Mutations in a nanobody against a bacterial cytoskeletal protein

The target was a polymer-forming cytoskeletal protein from bacteria: MANTTIGSSIVIEGEITSQEAVVVQGTVKGKIETSQSVFVENSATVEADVTGESVEVSGNVTGNVDAQTRVEIKAEGSMVGDVKSPRILIADGARYKGSIDMGQ

The starting binder was this nanobody, numbered sequentially along its chain: QVQLVESGGGLVQPRGSLRLSCAASGFTAGIRYVSWYRQAPGKEREMVSTIKDFSGETNYSDSVKGRFTISRDNAKNTVYLHMNSLKPEDTAVYYCNAERFSDNPWGQGTQVTVSS

The predicted pose of the binder on its target:
């Protein structure tokens, strides 16, 4: 399985549609949609609605997150927006503001 | 920046129907709710209907329950208001509004006139 990596110097304004895991190290504004996992790394700024199988937030996310299985906000992660996911883990130190819908 | 554009207004006979559209363009991330409001001449703007982005849960003012239906097409970033059994008191400018953590943008409105 290949990963798509958006490097730390990249700025995208638009919509990303993929069937691969998406690793964000740079800036994405708009939408990220994949059938696999999304990793928002420490250096990333995501101002987008994100849809994936699972979503892991170590950087900054502003937007709504829809995950099929799991959302995790790591200790360094920050998120403002609504979450839809059957499971969520918010690590000690993570920052979160929004509503969580854990219904299936 | 997000732009909301309403369309579909017009002149219609009592008991007639119209479908209003609210198309969102530009930066649309983070929309939590989309609502229709209306304002008749000399009156306060009032809520007509709301749809939640994730759940699709809908809400209606008492004056339109059973006659109006709000729906959303995610692929087109468009929210619709299907108005049936229209009455003269439904005459107003109809506005679309989106709620986000960052802002609450409004459209410019579309006129609906119900007259015999």
């Amino acid at each position: 399985m290949a990963n798509t990596t958006i490097g730390s110097s990249i700025v995208i304004e638009g919509e990303i549609t993929s069937q691969e895991a998406v690793v964000v190290q740079g800036t994405v504004k708009g939408k990220i949609e994949t059938s696999q996992s999304v990793f928002v790394e420490n250096s990333a700024t995501v101002e987008a609605d994100v849809t994936g199988e699972s979503v892991e937030v170590s950087g900054n996310v502003t937007g709504n997150v829809d995950a099929q299985t799991r959302v995790e906000i790591k200790a360094e992660g920050s998120m403002v927006g609504d979450v839809k996911s059957p499971r969520i883990l918010i690590a000690d130190g993570a920052r979160y503001k929004g509503s969580i819908d854990m219904g299936q | 920046q997000v732009q909301l554009v309403e369309s579909g207004g017009g002149l219609v006979q009592p008991r007639g129907s119209l479908r209003l559209s609210c198309a969102a363009s530009g930066f649309t991330a983070g929309i939590r709710y989309v609502s229709w409001y209306r304002q008749a001449p000399g009156k306060e703007r009032e809520m007509v209907s709301t749809i939640k982005d994730f759940s699709g849960e809908t809400n209606y003012s008492d004056s339109v329950k059973g006659r109006f239906t709000i729906s959303r097409d995610n692929a087109k970033n468009t929210v619709y208001l299907h108005m049936n059994s229209l009455k003269p008191e439904d005459t107003a400018v109809y506005y679309c509004n989106a709620e986000r953590f960052s802002d609450n943008p409004w459209g410019q409105g579309t006129q609906v006139t119900v007259s015999s």

Every structure and binding outcome described here was computed, not measured.

1. We began with R32N in the binder's CDR1. The arginine lay against target D82, formed a salt bridge with it, and hydrogen-bonded to target S99. The predicted effect was strongly unfavorable for binding, so the starting design remained the reference, our best design so far. The mutant could not be placed reliably on the target, probably because a short, neutral asparagine supplied neither the reach nor the charge to pair with D82.

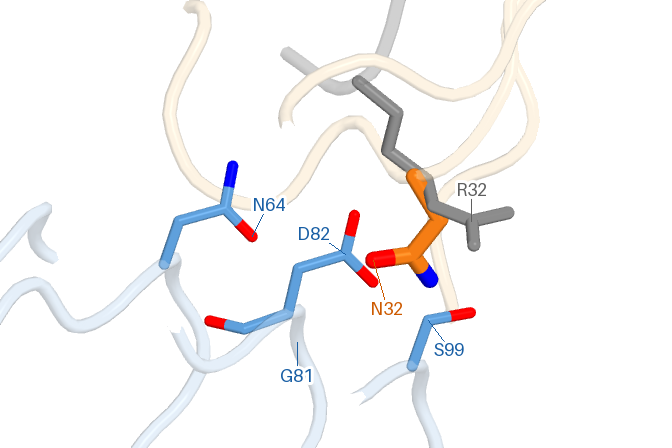
R32N is shown with the old side chain in gray, the new one in orange, and target N64, G81, D82 and S99 in blue. Throughout, dashed lines are the polar contacts of just the one model drawn; only those that persist from model to model count as bonds in the text.

2. Next came F101N in CDR3, where the phenylalanine rested on target V80, G81, K97 and G98. In terms of predicted binding, this made the binder far inferior to the reference. No dependable binding arrangement emerged. Glycines leave the backbone exposed for a flat ring to cover, and a small polar amide was presumably a poor substitute.

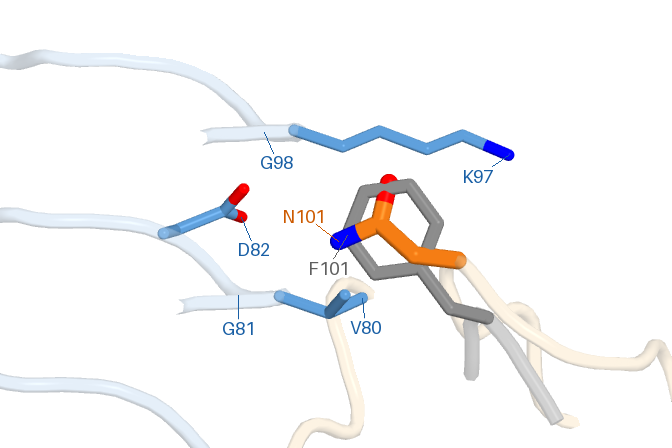
F101N is shown with target V80, G81, D82, K97 and G98.

3. We then looked at S55G, at a CDR2 serine with no consistent target contact. The predicted call was enhanced binding, and this mutant became the reference. The glycine made no lasting contact either, so contacts did not explain the gain. The loop may simply have settled more easily without the serine.

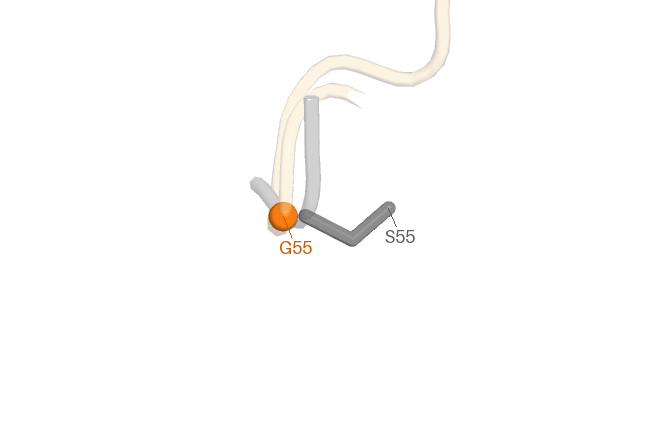
S55G is shown with no target residue near enough to draw.

4. The neighboring F54 lay across target N64, V65, D66, D82, V83 and K84. When we introduced F54S, what we saw in the prediction was much looser binding. The serine only grazed target K84 and D101. Although several residues in this patch were charged, their carbon segments and the strand backbones apparently called for a substantial nonpolar partner.

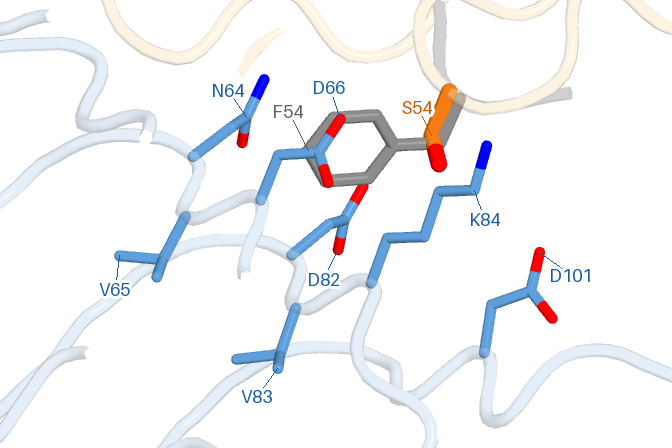
F54S is shown with target N64, V65, D66, D82, V83, K84 and D101.

5. F54Y added a hydroxyl to that same ring, which spanned target N64 to D66 and D82 to K84. According to the prediction, this mutant bound far worse than the reference. Its position on the target was left uncertain. The site may have had no room for the extra length, or no hydrogen-bond partner to make up for burying a hydroxyl.

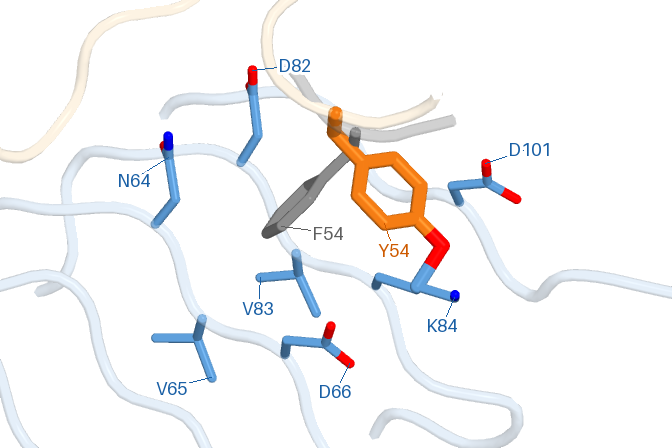
F54Y is shown with target N64, V65, D66, D82, V83, K84 and D101.

6. F101W enlarged the ring that covered target V80, G81, K97 and G98. For this mutation, the computed call was weakened binding relative to the reference. Tryptophan kept those contacts and even added a hydrogen bond to target D82, so the contacts alone did not account for the loss. Perhaps the bigger ring fitted less comfortably, or disturbed the pairing of D82 with binder R32.

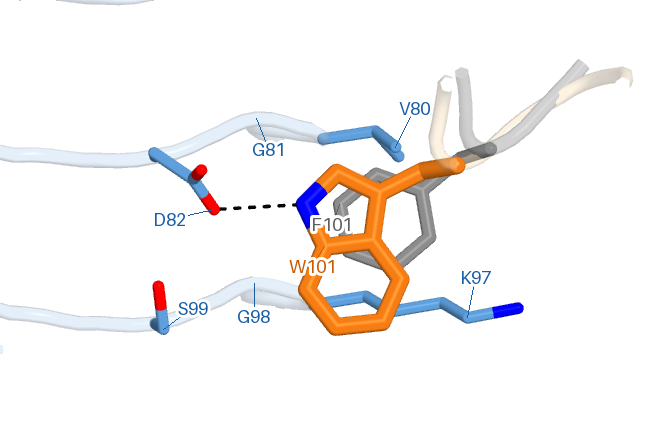
F101W is shown with target V80, G81, D82, K97, G98 and S99.

7. F27K changed a CDR1 phenylalanine that had touched target K29 and E47 in the starting design, but had no persistent contact in the current reference. The predicted effect was highly unfavorable for binding. The mutant found no well-defined placement, leaving the cause open. Lysine might have been repelled by target K29, or the ring might have helped to shape CDR1.

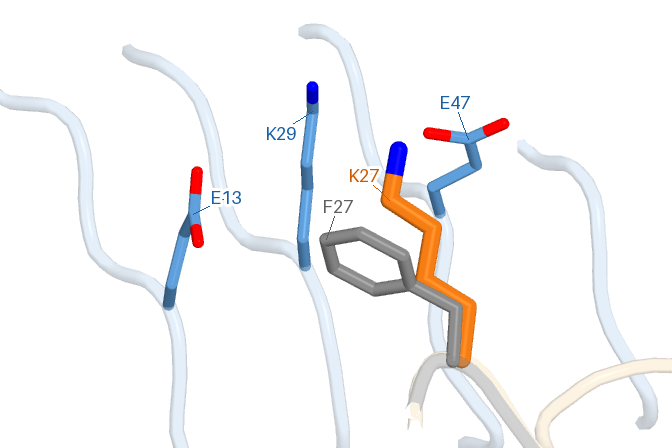
The F27K mutant is laid onto the earlier design's pose, with target E13, K29 and E47.

8. R32K, F54Y and F101T came together. R32 had paired with target D82, F54 had covered the patch around target N64 and V83, and F101 had rested on target V80, G81, K97 and G98. For binding the target, the combination was predicted to be far inferior to the reference. No trustworthy complex emerged. F54Y alone had been very damaging and could have sufficed, so the cost of the other mutations remained unknown.

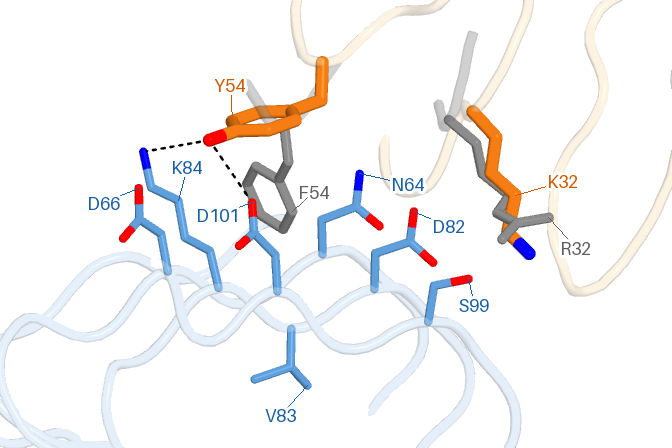
F54Y and R32K are shown with target N64, D66, D82, V83, K84, S99 and D101.

9. We next looked at F54I, again replacing the ring that lay on target N64 to D66 and D82 to K84. The prediction called for enhanced binding, and I54 joined G55 in the reference. Isoleucine touched a smaller patch, target N64, D82 and K84. Elsewhere, binder K52 gained a hydrogen bond to target S99, while binder D53 came close to the similarly charged target D49. A compact hydrophobic side chain may have let CDR2 seat better despite that repulsion.

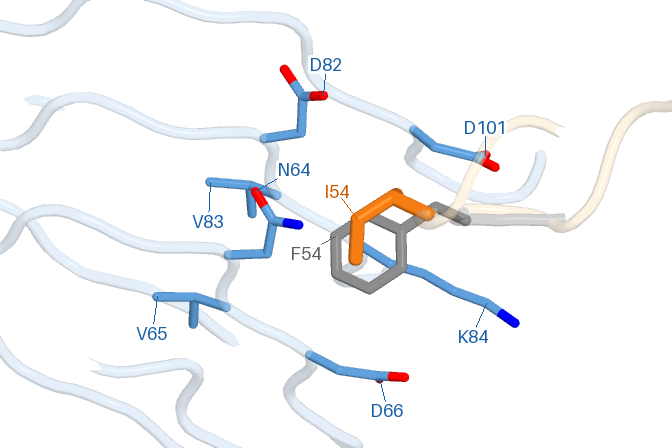
F54I is shown with target N64, V65, D66, D82, V83, K84 and D101.

10. Binder Y33, in CDR1, had no regular contact with the target. On introducing Y33S, we saw far looser predicted binding. The mutant had no reliable bound orientation, and no direct contact of the tyrosine explained why. Its ring may have braced the binder's own loops, holding neighbors such as R32 in position.

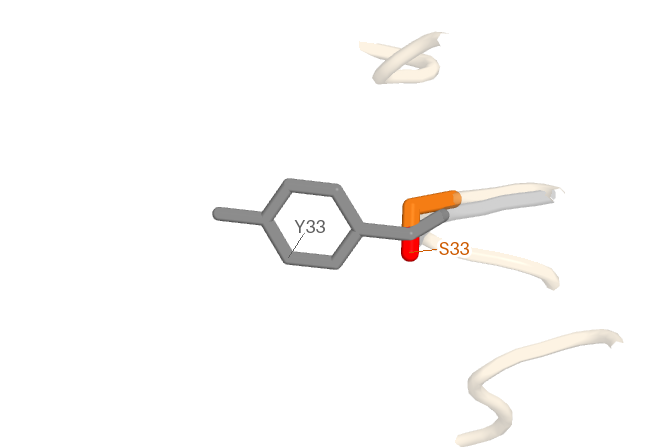
The Y33S mutant is laid onto the earlier design's pose, with no target residue near enough to draw.

11. D53I, I54L and G55V changed a stretch of CDR2. D53 had hydrogen-bonded to target N64 while sitting near the negative D49, I54 had contacted target N64, D82 and K84, and G55 had just brushed target K84 and D101. According to the prediction, this mutant bound better than the reference, and all three mutations were carried forward. I53 had no stable contact, L54 lay against target N64, D66, D82, V83 and K84, and V55 leaned on target K84 and D101. Relief of charge repulsion and fuller nonpolar packing were both plausible causes, but no single mutation could be credited.

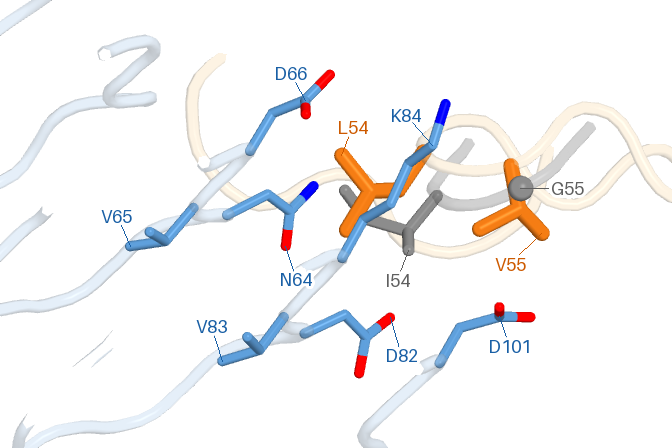
I54L and G55V are shown with target N64, V65, D66, D82, V83, K84 and D101.

12. F27D replaced a ring that, in this reference, rested on target K29 and E47. The computed call for this mutation was greatly weakened binding. The aspartate held no contact, and the binder shifted. Its A29 and R32 lost their packing on target A48 and D82, respectively, and its I31 lost a backbone hydrogen bond to target N64. Instead, V55 met target D82, F101 met target E47, and E57 hydrogen-bonded to target S99. Losing the ring probably unseated CDR1, perhaps aided by repulsion from E47.

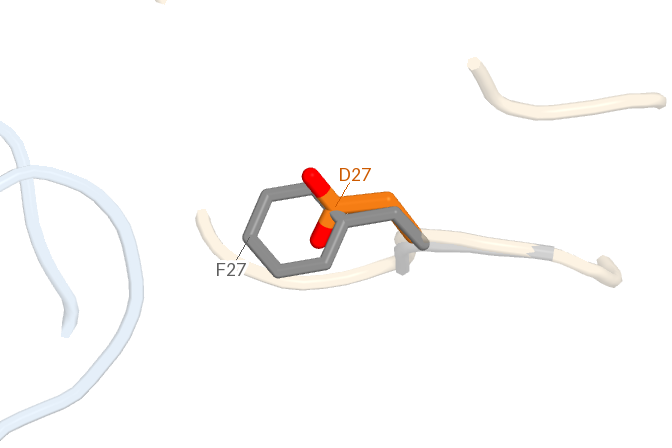
F27D is shown with the old binder laid onto the new pose and no target residue near enough to draw.

13. L54K put a charge where leucine lay against target N64, D66, D82, V83 and K84. The modelled effect was strongly unfavorable for binding. No convincing placement was found. Despite the nearby aspartates, the site seemed to need nonpolar packing, and lysine would have had to shed water close to the positive target K84.

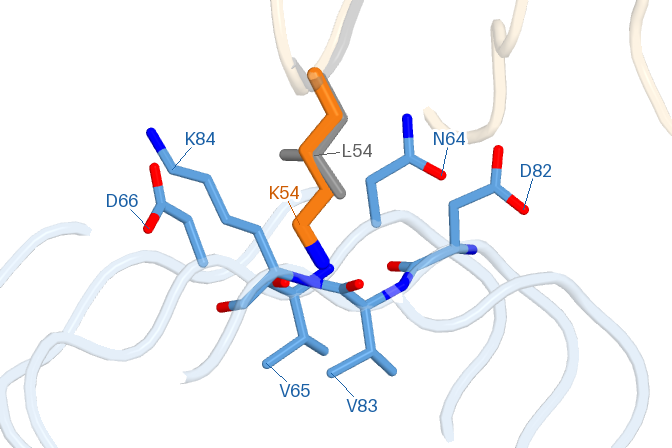
The L54K mutant is laid onto the earlier design's pose, with target N64, V65, D66, D82, V83 and K84.

14. Another mutant combined G30D, I31V and L54V. Binder G30 and I31 had made backbone hydrogen bonds to target D49 and N64, respectively, and L54 had covered target N64, D66 and D82 to K84. In terms of expected binding, the result was far inferior to the reference. Its bound geometry was unresolved. An aspartate near target D49 could have been repelled, and the shorter valines could have left gaps, but these effects could not be separated.

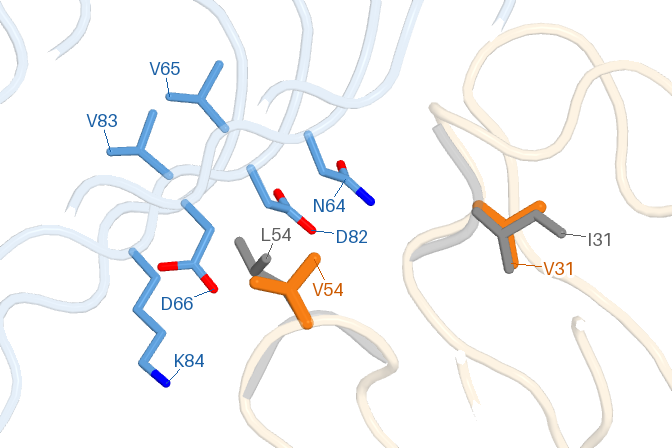
L54V and I31V are shown with the mutant laid onto the earlier design's pose, beside target N64, V65, D66, D82, V83 and K84.

15. We also looked at F101A, which removed the ring lying on target V80, G81, K97 and G98. The predicted call was reduced binding. Alanine made only glancing contact with V80, presumably leaving most of that surface uncovered. The loss was milder than with asparagine, hinting that polarity cost more here than small size, though the references differed.

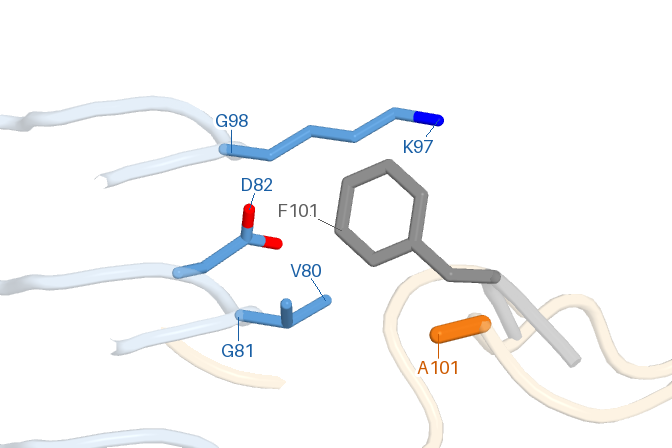
F101A is shown with target V80, G81, D82, K97 and G98.

16. In CDR1, F27 rested on target K29 and E47, T28 skimmed target D49, and A29 sat against target A48. When we introduced F27Y, T28R and A29G together, we saw much looser computed binding. Y27 hydrogen-bonded to target D49, R28 only brushed target E13, K29, G30, E47 and A48, and G29 grazed target G30 and D49. Binder K52 also lost its hydrogen bond to target S99. Snug packing seemed to have given way to light contacts, with no one mutation clearly responsible.

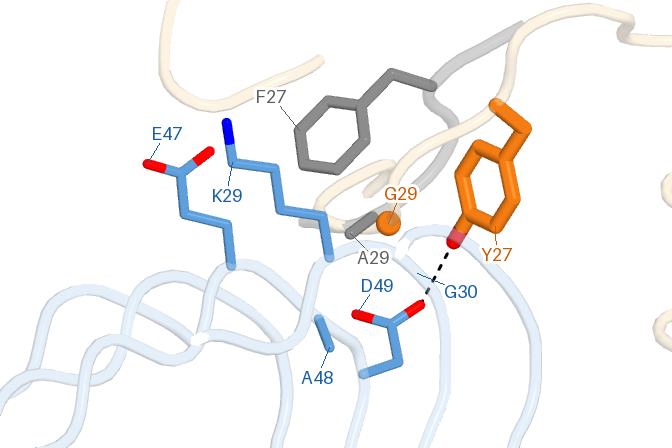
F27Y and A29G are shown with target K29, G30, E47, A48 and D49.

17. T28N, R32K and F101E were made together. T28 had lightly touched target D49, R32 had formed its salt bridge with target D82, and F101 had covered target V80, G81, K97 and G98. According to the prediction, this mutant bound far worse than the reference. N28 still skimmed D49, while K32 kept the salt bridge and hydrogen-bonded to target S99, which binder K52 released. E101 touched V80 and formed a salt bridge with K97, but left the glycines and approached the negative D82. Binder N74 gained a backbone hydrogen bond to target K31. The new polar bonds may not have repaid the lost ring and the repulsion, although no mutation was isolated.

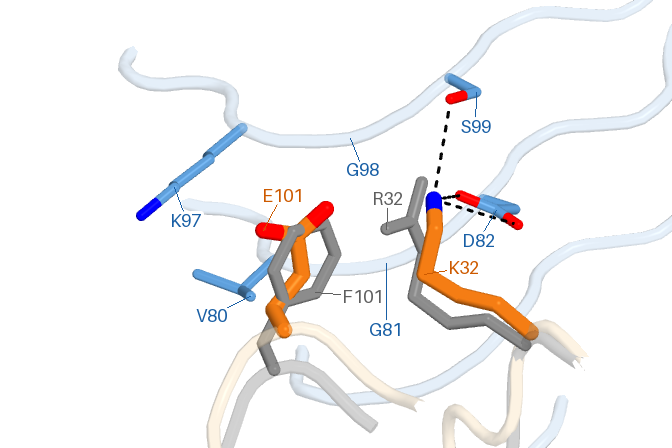
F101E and R32K are shown with target V80, G81, D82, K97, G98 and S99.

The best design overall was mutant 11, which differed from the start by D53I, F54L and S55V. It had a confidently modelled interface and was predicted to bind far better than the starting nanobody.

Its sequence was: QVQLVESGGGLVQPRGSLRLSCAASGFTAGIRYVSWYRQAPGKEREMVSTIKILVGETNYSDSVKGRFTISRDNAKNTVYLHMNSLKPEDTAVYYCNAERFSDNPWGQGTQVTVSS

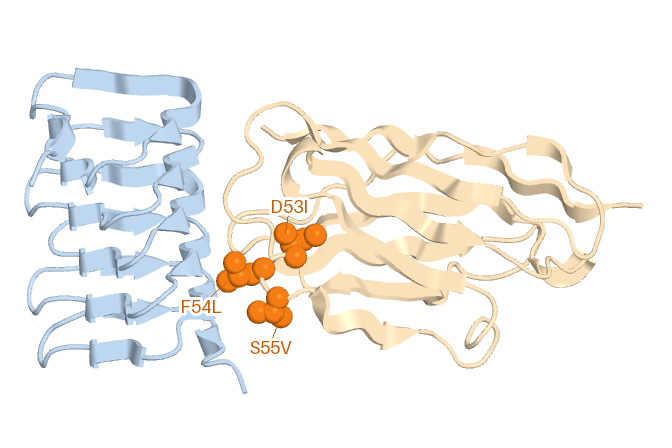
The whole final complex is shown with the target in pale blue, the binder in pale orange, and the side chains that differ from the start as orange spheres.

Taken together, the predictions favored a binder that covered this target's strands with nonpolar side chains, supported by well-placed polar bonds. In CDR1, they favored phenylalanine at 27 against target K29 and E47, and arginine at 32 paired with target D82. Lysine could form that salt bridge but was never tested alone. Between those positions, the best design kept A29 against target A48 and the backbone hydrogen bonds from G30 and I31 to target D49 and N64. Binder Y33 appeared worth keeping even without a direct contact.

In CDR2, the predictions favored leucine or isoleucine at 54, on the patch around target N64, D82 and K84. The preferred combination flanked leucine with the nonpolar I53 and V55, while K52 reached target S99. In CDR3, they favored phenylalanine at 101 over both larger and smaller replacements on target V80, G81, K97 and G98. They argued against polar or charged side chains at 27, 54 and 101 and, more tentatively, against acidic residues near target E47, D49 or D82. In these models, an extra hydrogen bond or salt bridge was a poor trade for a well-fitted hydrophobic side chain.